Engineer: The target is a nucleotidyltransferase family protein from an Actinomycetota bacterium: MSRLSDQLLAIHAGLHNTAIPHAFGGAIALGYCTQEPRGTQDLDLNILLPSTGADKALAALPRSVEITERNRTQIANEGQTRCWWATTPIDLFFNTTDFHSTLLSEVRQVRFLGEDIPVLGCTQLAVFKVFFDRTKDWADLETMHAAQTVDLYRLRAVVSDALGADDPRLRRLDRLARTGRAY

The starting design is a 65-residue minibinder: MTYKEALKAIREYIDEEFAVLFYFKEKDGSWEFLIEINDEDYVATVYPDKSMELEDFEGNYIFFK

This is the structural model for those sequences.
């Protein structure tokens, strides 16, 4: 049975060898943006193509990744899906917004088991967390801020442009910047 | 087996200071720890009976129990 770390590297190799732009997100990317070890049982993968590129991207995944017609329908309709490699959930995200078009320029190459893999940049990951606005996302934002890996000025500008100057999440960001806490 | 129990088992076999980068719990109850020792990455696998394996990033086993 392949370990999650082996599954990650195989997925990366398949996409890299076929020139599919991608970046790992979620706990993997977060681990390079904080000073705390991260546990995960799933993989979050950004395919940096519009949903119309799904067939090409899905064909590049290892055969052990099970892709169903429901997965393809969800990508077409929502730009995202959950698929499975054995018991490992893999969340795929395609470009669906103007914000997504900026991700490629901020992808980081990081060392993972002797390989360079692409992960979301820390400020880009932070934008997604502000958009999701869950308690755990703000806890992660606090940890990233404490590690000084997020450009809060740029983060605020992106959020303001996307959500409007009156969105309450901007006040939470201002509080986080002033106090280190976002509650 | 809990995260703390698995980590303790690793520390009983590894004298060097190490950083845990990532950890994954497998369905069979084993744990995979990606650890860093002196700027090099290793995979420590801890089994439910508290035995463990250590591999370097090239997949070479570095055994002890």
């Amino acid at each position: 049975m392949s370990r999650l770390s082996d599954q990650l590297l195989a997925i990366h190799a398949g996409l890299h060898n076929t020139a599919i732009p991608h970046a790992f997100g979620g706990a993997i990317a977060l681990g390079y943006c904080t000073q705390e070890p991260r546990g995960t049982q799933d993989l979050d993968l950004n395919i940096l193509l519009p949903s119309t590129g799904a067939d090409k991207a899905l064909a590049a995944l290892p055969r052990s990744v099970e892709i169903t017609e429901r997965n393809r329908t969800q990508i077409a309709n929502e730009g995202q899906t959950r698929c499975w490699w054995a018991t490992t959930p893999i969340d795929l995200f395609f470009n669906t917004t103007d914000f997504h078009s900026t991700l490629l320029s901020e992808v980081r190459q990081v060392r993972f088991l002797g390989e360079d893999i692409p992960v979301l940049g820390c400020t880009q990951l932070a934008v997604f967390k502000v958009f999701f606005d869950r308690t755990k996302d703000w806890a992660d934002l606090e940890t990233m801020h404490a590690a000084q890996t997020v450009d809060l000025y740029r983060l605020r500008a992106v959020v303001s442009d996307a959500l409007g100057a009156d969105d309450p999440r901007l006040r939470r960001l201002d509080r986080l910047a002033r106090t280190g806490r976002a509650y | 087996m809990t995260y703390k129990e698995a980590l303790k088992a690793i520390r009983e076999y590894i004298d060097e200071e190490f950083a845990v980068l990532f950890y994954f719990k497998e369905k069979d109850g084993s744990w995979e720890f990606l650890i860093e020792i002196n700027d090099e990455d290793y995979v420590a696998t801890v089994y439910p009976d508290k035995s463990m394996e250590l591999e370097d990033f090239e997949g070479n086993y570095i055994f002890f129990k």

How does it sit?

Analyst: It has no reliable placement on the target. Every structure and effect here comes from computational prediction, not measurement.

Engineer: Take binder substitutions Phe22Arg and Tyr23His, in the first strand, where contacts are undefined. Hypothetically, would they make binding worse or better?

Analyst: Worse, by prediction. The mutant also lacks a dependable pose, so contacts cannot explain it. The starting design remains the current lead.

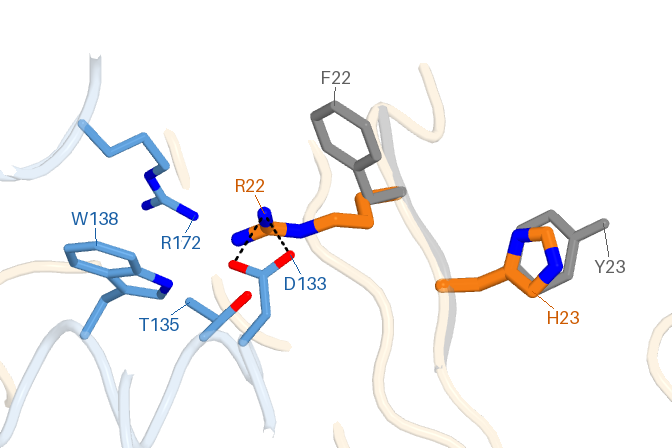
Phe22Arg and Tyr23His, with the old binder overlaid on the new pose, showing old side chains gray, new ones orange, and target Asp133, Thr135, Trp138 and Arg172 blue. In every panel, a dashed line is a polar contact in that particular model; the text follows the consensus of the predictions, so the two can differ.

Engineer: Does binding rise after Lys25Phe in that strand and Lys27Ser in the following loop? Neither lysine has defined contacts.

Analyst: Yes, predicted binding rises, and both carry forward. A pose emerges, with Phe25 grazing target Thr40 and Gln41, and Ser27 against target Thr87. Shedding positive charge may help near an arginine-bearing site, but neither substitution earns individual credit.

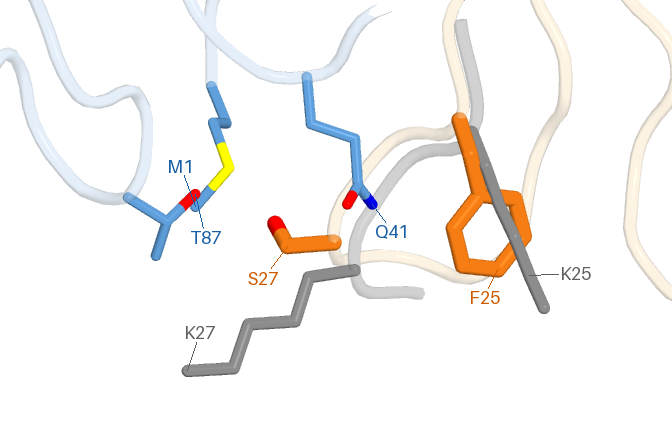
Lys25Phe and Lys27Ser with target Met1, Gln41 and Thr87.

Engineer: Binder loop residue Phe57 rests on target Leu113 and Gly114. What does Phe57Ser do to the interaction?

Analyst: It tightens the modelled interaction and is kept. Serine touches only Leu113, suggesting that the ring is more bulk than this spot needs.

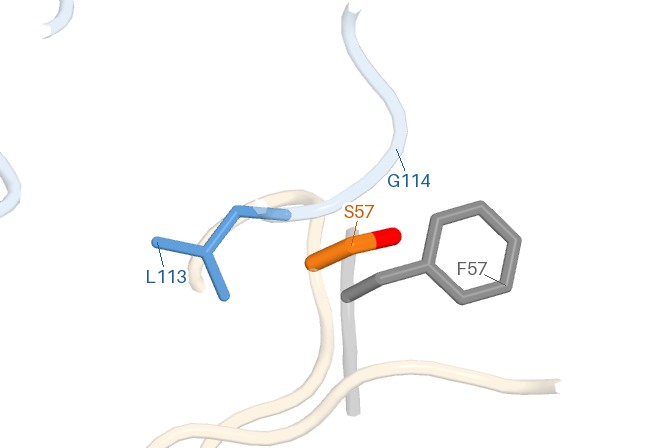
Phe57Ser with target Leu113 and Gly114.

Engineer: Binder Phe22 now nestles among target Ile28, Gly31, Tyr32, Arg38 and Phe112. Would Phe22Val bind worse or better?

Analyst: Worse, as computed, and the pose becomes uncertain. Valine is probably too short to fill this largely hydrophobic pocket.

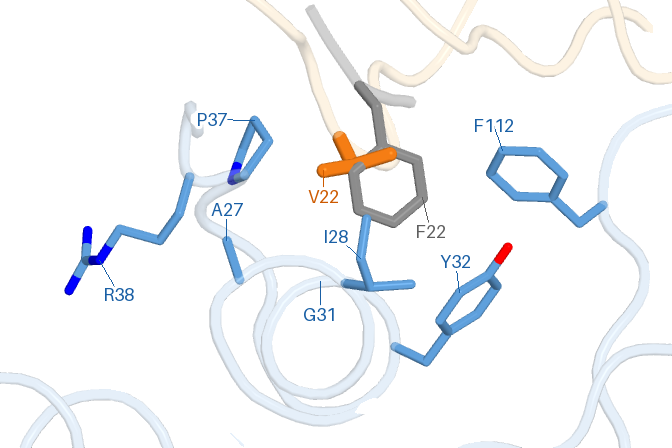
Phe22Val with target Ile28, Gly31, Tyr32, Arg38 and Phe112.

Engineer: Along the same strand, Phe24 meets target Leu4, Ile28 and Thr40. Does binding rise after Phe24Tyr?

Analyst: No, predicted binding falls sharply, leaving no trustworthy pose. The added hydroxyl may be costly to bury against those aliphatic side chains.

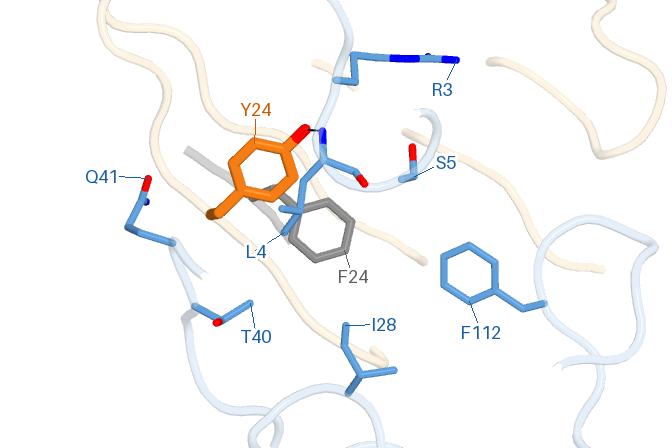
Phe24Tyr with target Leu4, Ile28 and Thr40.

Engineer: In the binder's second strand, Glu32 forms a salt bridge with target Arg3 and a hydrogen bond with target Ser5. Third-strand Thr45 hydrogen-bonds to that arginine. What do Glu32Asp and Thr45Ser do together?

Analyst: They tighten the predicted interaction and join the current lead. Asp32 still touches target Arg3 and Ser45 brushes it, but those polar bonds disappear. The contacts do not explain the gain.

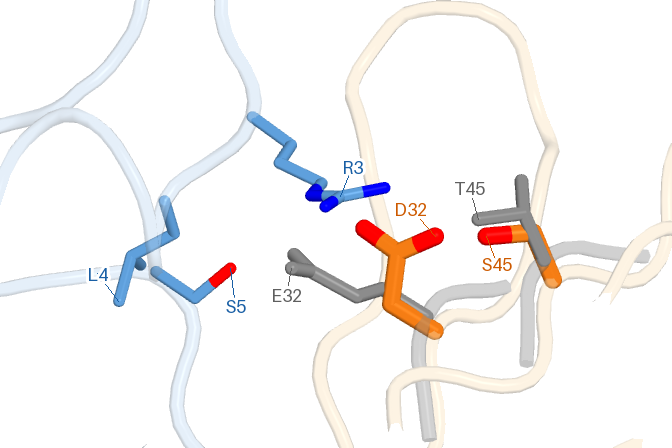
Glu32Asp and Thr45Ser with target Arg3, Leu4 and Ser5.

Engineer: Binder Ser57 lies against target Leu113. Would Ser57Tyr make binding worse or better?

Analyst: Worse, in the prediction. Tyrosine finds no lasting contact, and binder Leu21 loses its backbone hydrogen bond with target Arg38. A bulky loop residue may shift how the binder sits.

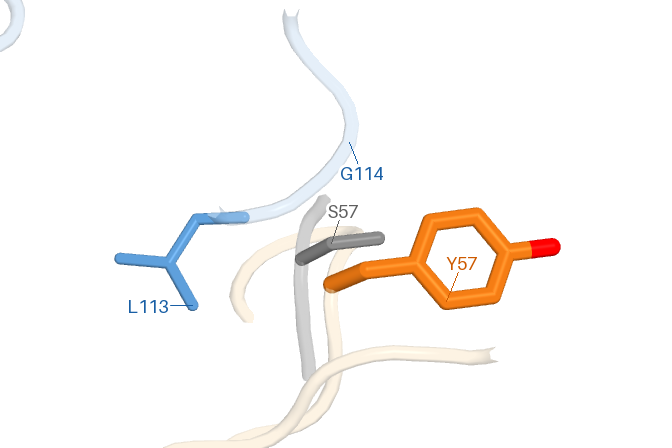
Ser57Tyr with target Leu113 and Gly114.

Engineer: Binder Phe24 now contacts target Leu4, Ile28, Thr40 and Phe112, while Ser57 meets target Leu113. Does binding rise with Phe24Trp plus Ser57Phe?

Analyst: No, computed binding stays about flat, so neither is kept. Trp24 touches target Leu4 and Ser5, and Phe57 covers target Leu113 and Gly114. Binder Phe25 stops packing against target Gln41, and Ser27 leaves target Thr87. Gains and losses may cancel.

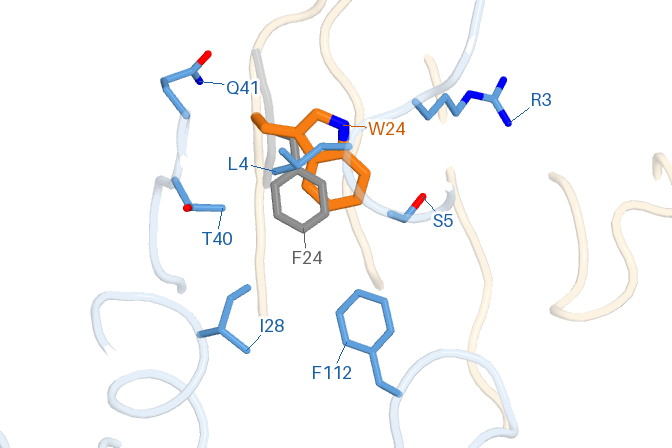
Phe24Trp with target Leu4, Ser5, Ile28, Thr40 and Phe112.

Engineer: Binder Asp32 leans on target Arg3. Say what Asp32Gly does to the interaction.

Analyst: It loosens the modelled interaction. Glycine holds no steady contact, and may cost both charge complementarity and strand stability.

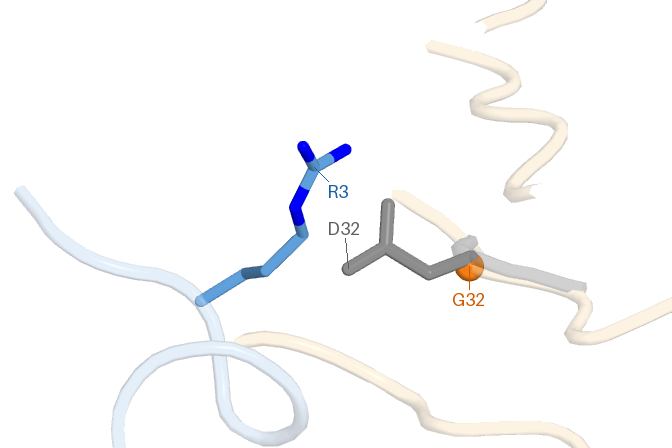
Asp32Gly with target Arg3.

Engineer: The binder's first-strand Glu26 touches target Arg3 and hydrogen-bonds to the backbone of target Leu4. Would Glu26Ala be worse or better?

Analyst: Neither, as predicted. Alanine gives up those contacts, so they appear dispensable. The current lead retains glutamate.

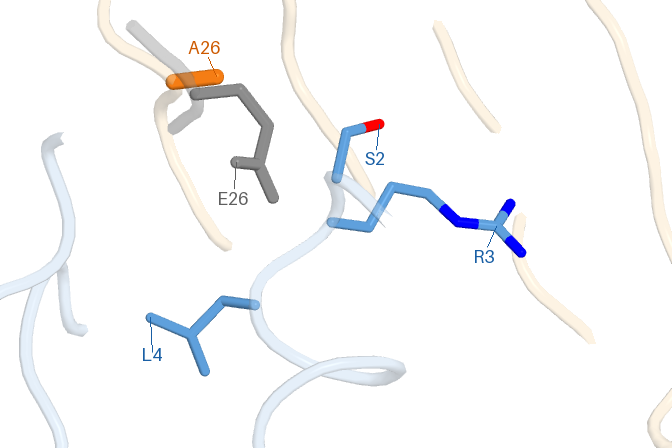
Glu26Ala with target Ser2, Arg3 and Leu4.

Engineer: Binder Phe22 still occupies the pocket around target Ile28, Tyr32 and Phe112. Does binding rise after Phe22Val in this updated background?

Analyst: No, expected binding falls steeply, and the mutant has no settled placement. Again, valine probably leaves the pocket underfilled.

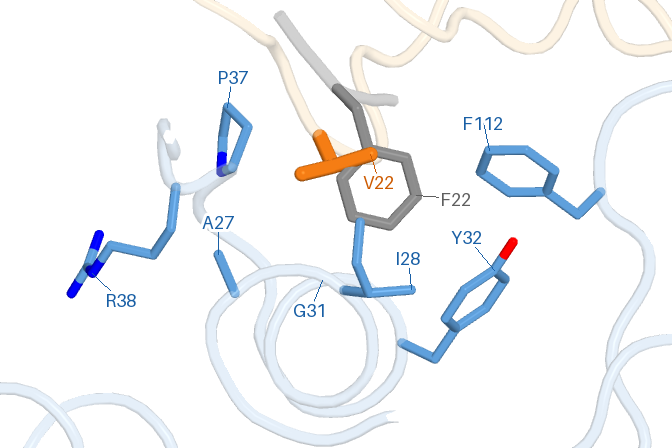
Phe22Val with target Ile28, Tyr32, Arg38 and Phe112.

Engineer: What does Phe22Trp do, replacing the phenyl ring in that same pocket?

Analyst: It greatly loosens the predicted interaction, with no reliable pose. Tryptophan may be too large, which together with valine suggests a narrow size preference.

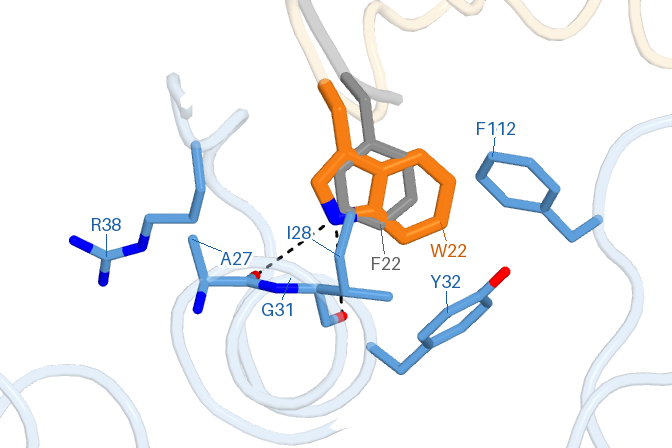
Phe22Trp with target Ile28, Tyr32, Arg38 and Phe112.

Engineer: Binder Tyr23 lies over target Pro37, Arg38 and Gly39, pairing backbones with Arg38 and Thr40. Would Tyr23Gln bind worse or better?

Analyst: Far worse, by prediction, and the placement becomes doubtful. Glutamine could make the same backbone bonds, so the ring's packing probably holds that strand pairing in place.

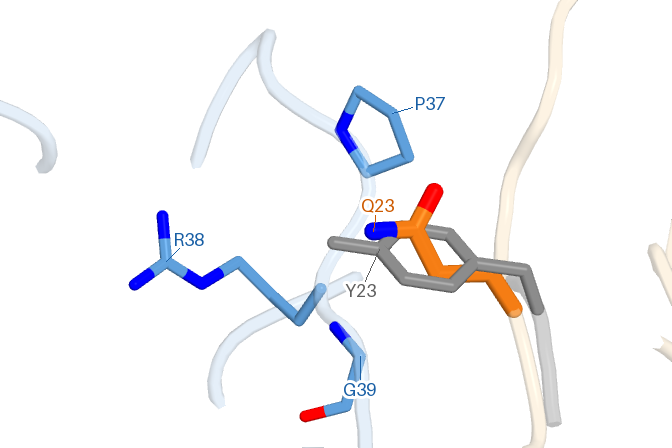
Tyr23Gln with target Pro37, Arg38 and Gly39.

Engineer: The binder's third-strand Asp41 touches target Leu113 and hydrogen-bonds to its backbone. Does binding rise after Asp41Gln?

Analyst: Yes, computed binding rises, making this the current lead. The glutamine contacts target Arg111 and Leu113 and hydrogen-bonds to both backbones. Its longer reach and ability to donate as well as accept hydrogen bonds probably help.

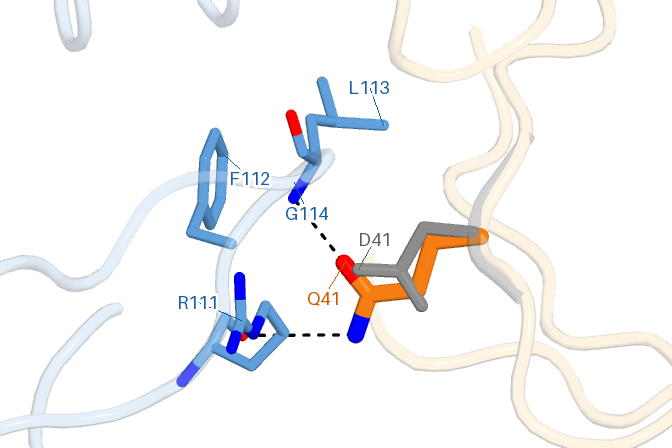
Asp41Gln with target Arg111, Phe112 and Leu113.

Engineer: With binder Phe22 in its pocket and Ser57 on target Leu113, what do Phe22His and Ser57His do?

Analyst: They loosen the modelled interaction severely. His22 keeps target Ile28 and Tyr32, hydrogen-bonding to the latter, but loses Gly31, Arg38 and Phe112. His57 meets target Leu113 and Gly114. Binder Phe24 and Phe25 gain packing, yet the Leu21 and Phe25 backbones lose hydrogen bonds to target Arg38 and Gln41. A polar ring may suit the pocket poorly, though either substitution could contribute.

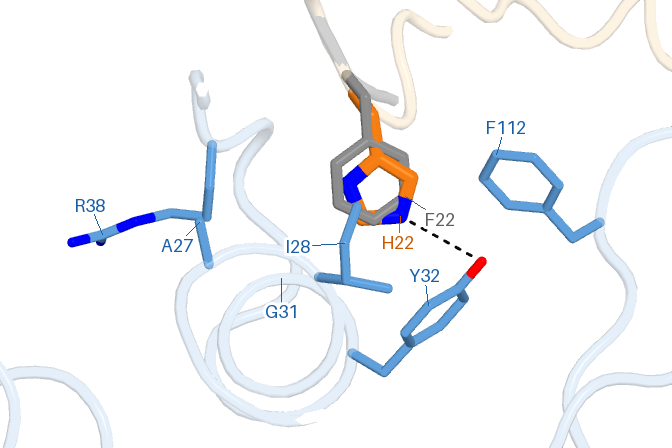
Phe22His with target Ile28, Tyr32 and Phe112.

Engineer: The binder's second-strand Leu34 sits against target Phe112 and Leu113. Would Leu34Ile be worse or better?

Analyst: Better, as predicted, and it carries forward. Isoleucine keeps the same partners, while binder Phe24 regains target Ile28 and Phe112, contacts that had lapsed. Its branching suits a strand and may settle the neighboring packing.

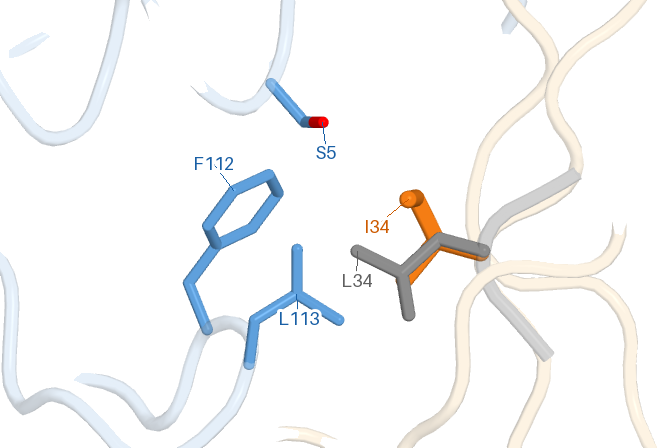
Leu34Ile with target Ser5, Phe112 and Leu113.

Engineer: Does binding rise when Phe22His, in the pocket, accompanies Ser57Lys, at the contact with target Leu113?

Analyst: No, predicted binding drops a long way. His22 touches target Ile28, Tyr32 and Phe112, hydrogen-bonding to Tyr32, and Lys57 reaches target Leu113 and Gly114. Binder Phe25 and Glu26 gain packing, and Phe25 switches its backbone bond from target Gln41 to Thr40. Binder Leu21 again loses target Arg38, so the pair may disturb strand alignment.

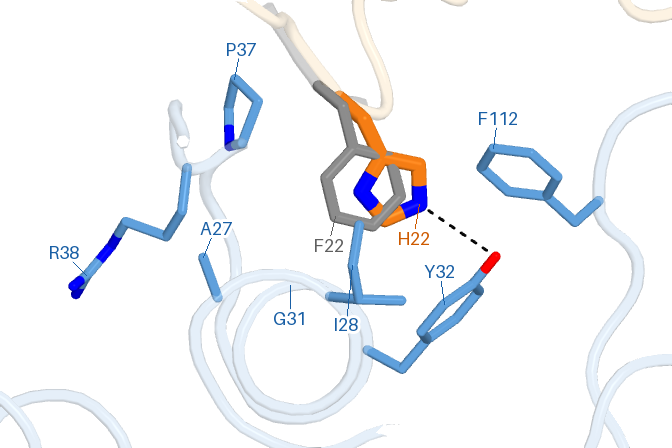
Phe22His with target Ile28, Tyr32, Arg38 and Phe112.

Engineer: The binder's first-strand Val20 touches target Pro37, and binder Gln41 bonds to target Arg111 and Leu113. What do Val20Trp and Gln41Trp do?

Analyst: They greatly loosen the computed interaction. Trp20 keeps target Pro37, while Trp41 merely rests on target Leu113. Binder Leu21 gains target Gly31 and Tyr32, but Phe25 loses its bond to target Gln41, and Ser57 leaves target Leu113. Lost hydrogen bonds may outweigh the added packing, though the substitutions cannot be separated.

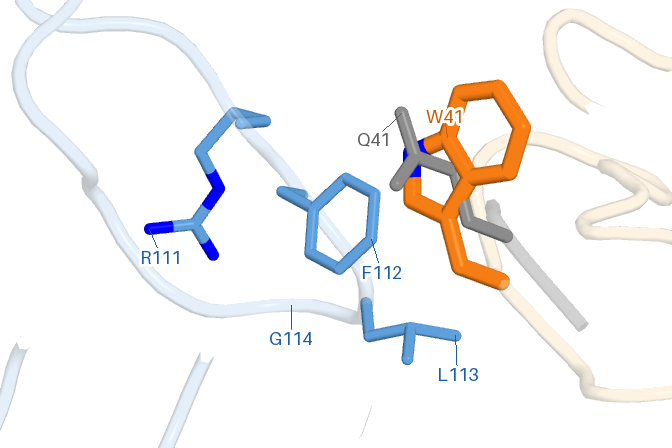
Gln41Trp with target Arg111, Phe112 and Leu113.

Engineer: Which design is best overall?

Analyst: The one carrying Lys25Phe, Lys27Ser, Glu32Asp, Leu34Ile, Asp41Gln, Thr45Ser and Phe57Ser. It is confidently placed and predicted to bind far better than the start: MTYKEALKAIREYIDEEFAVLFYFFESDGSWDFIIEINDEQYVASVYPDKSMELEDSEGNYIFFK

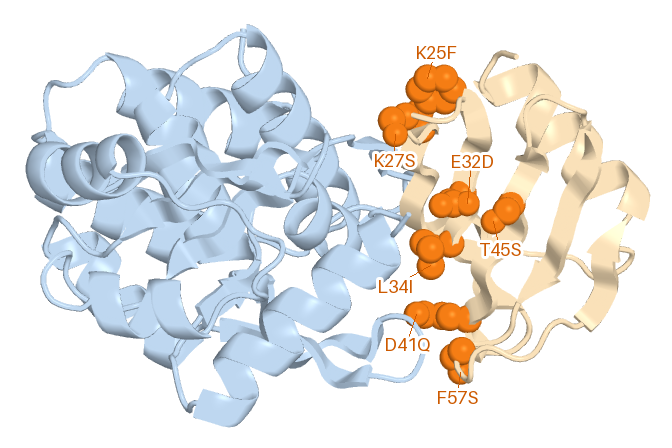
The final complex, with the target pale blue, the binder pale orange and side chains that differ from the start as orange spheres.

Engineer: What does this target want from a binder?

Analyst: The predictions favor a strand whose Leu21 and Tyr23 backbones pair with target Arg38 and Thr40, anchored by aromatic side chains. Binder Phe22 fills the pocket at target Ile28, Tyr32 and Phe112, Tyr23 covers target Pro37 through Gly39, and Phe24 meets target Leu4 and Ile28.

Around that core, they favor binder Ile34 against target Phe112 and Leu113, binder Gln41 bonding to the nearby target backbone, and a small serine at 57. Binder Phe25 with Ser27, and Asp32 with Ser45, are favored as pairs, while the Glu26 side chain seems optional.

They argue against resizing binder Phe22, and against glutamine at 23, tyrosine at 24 or 57, and glycine at 32. Polar residues at 22 and tryptophans at 20 and 41 also look unfavorable, though that evidence comes only from double mutants.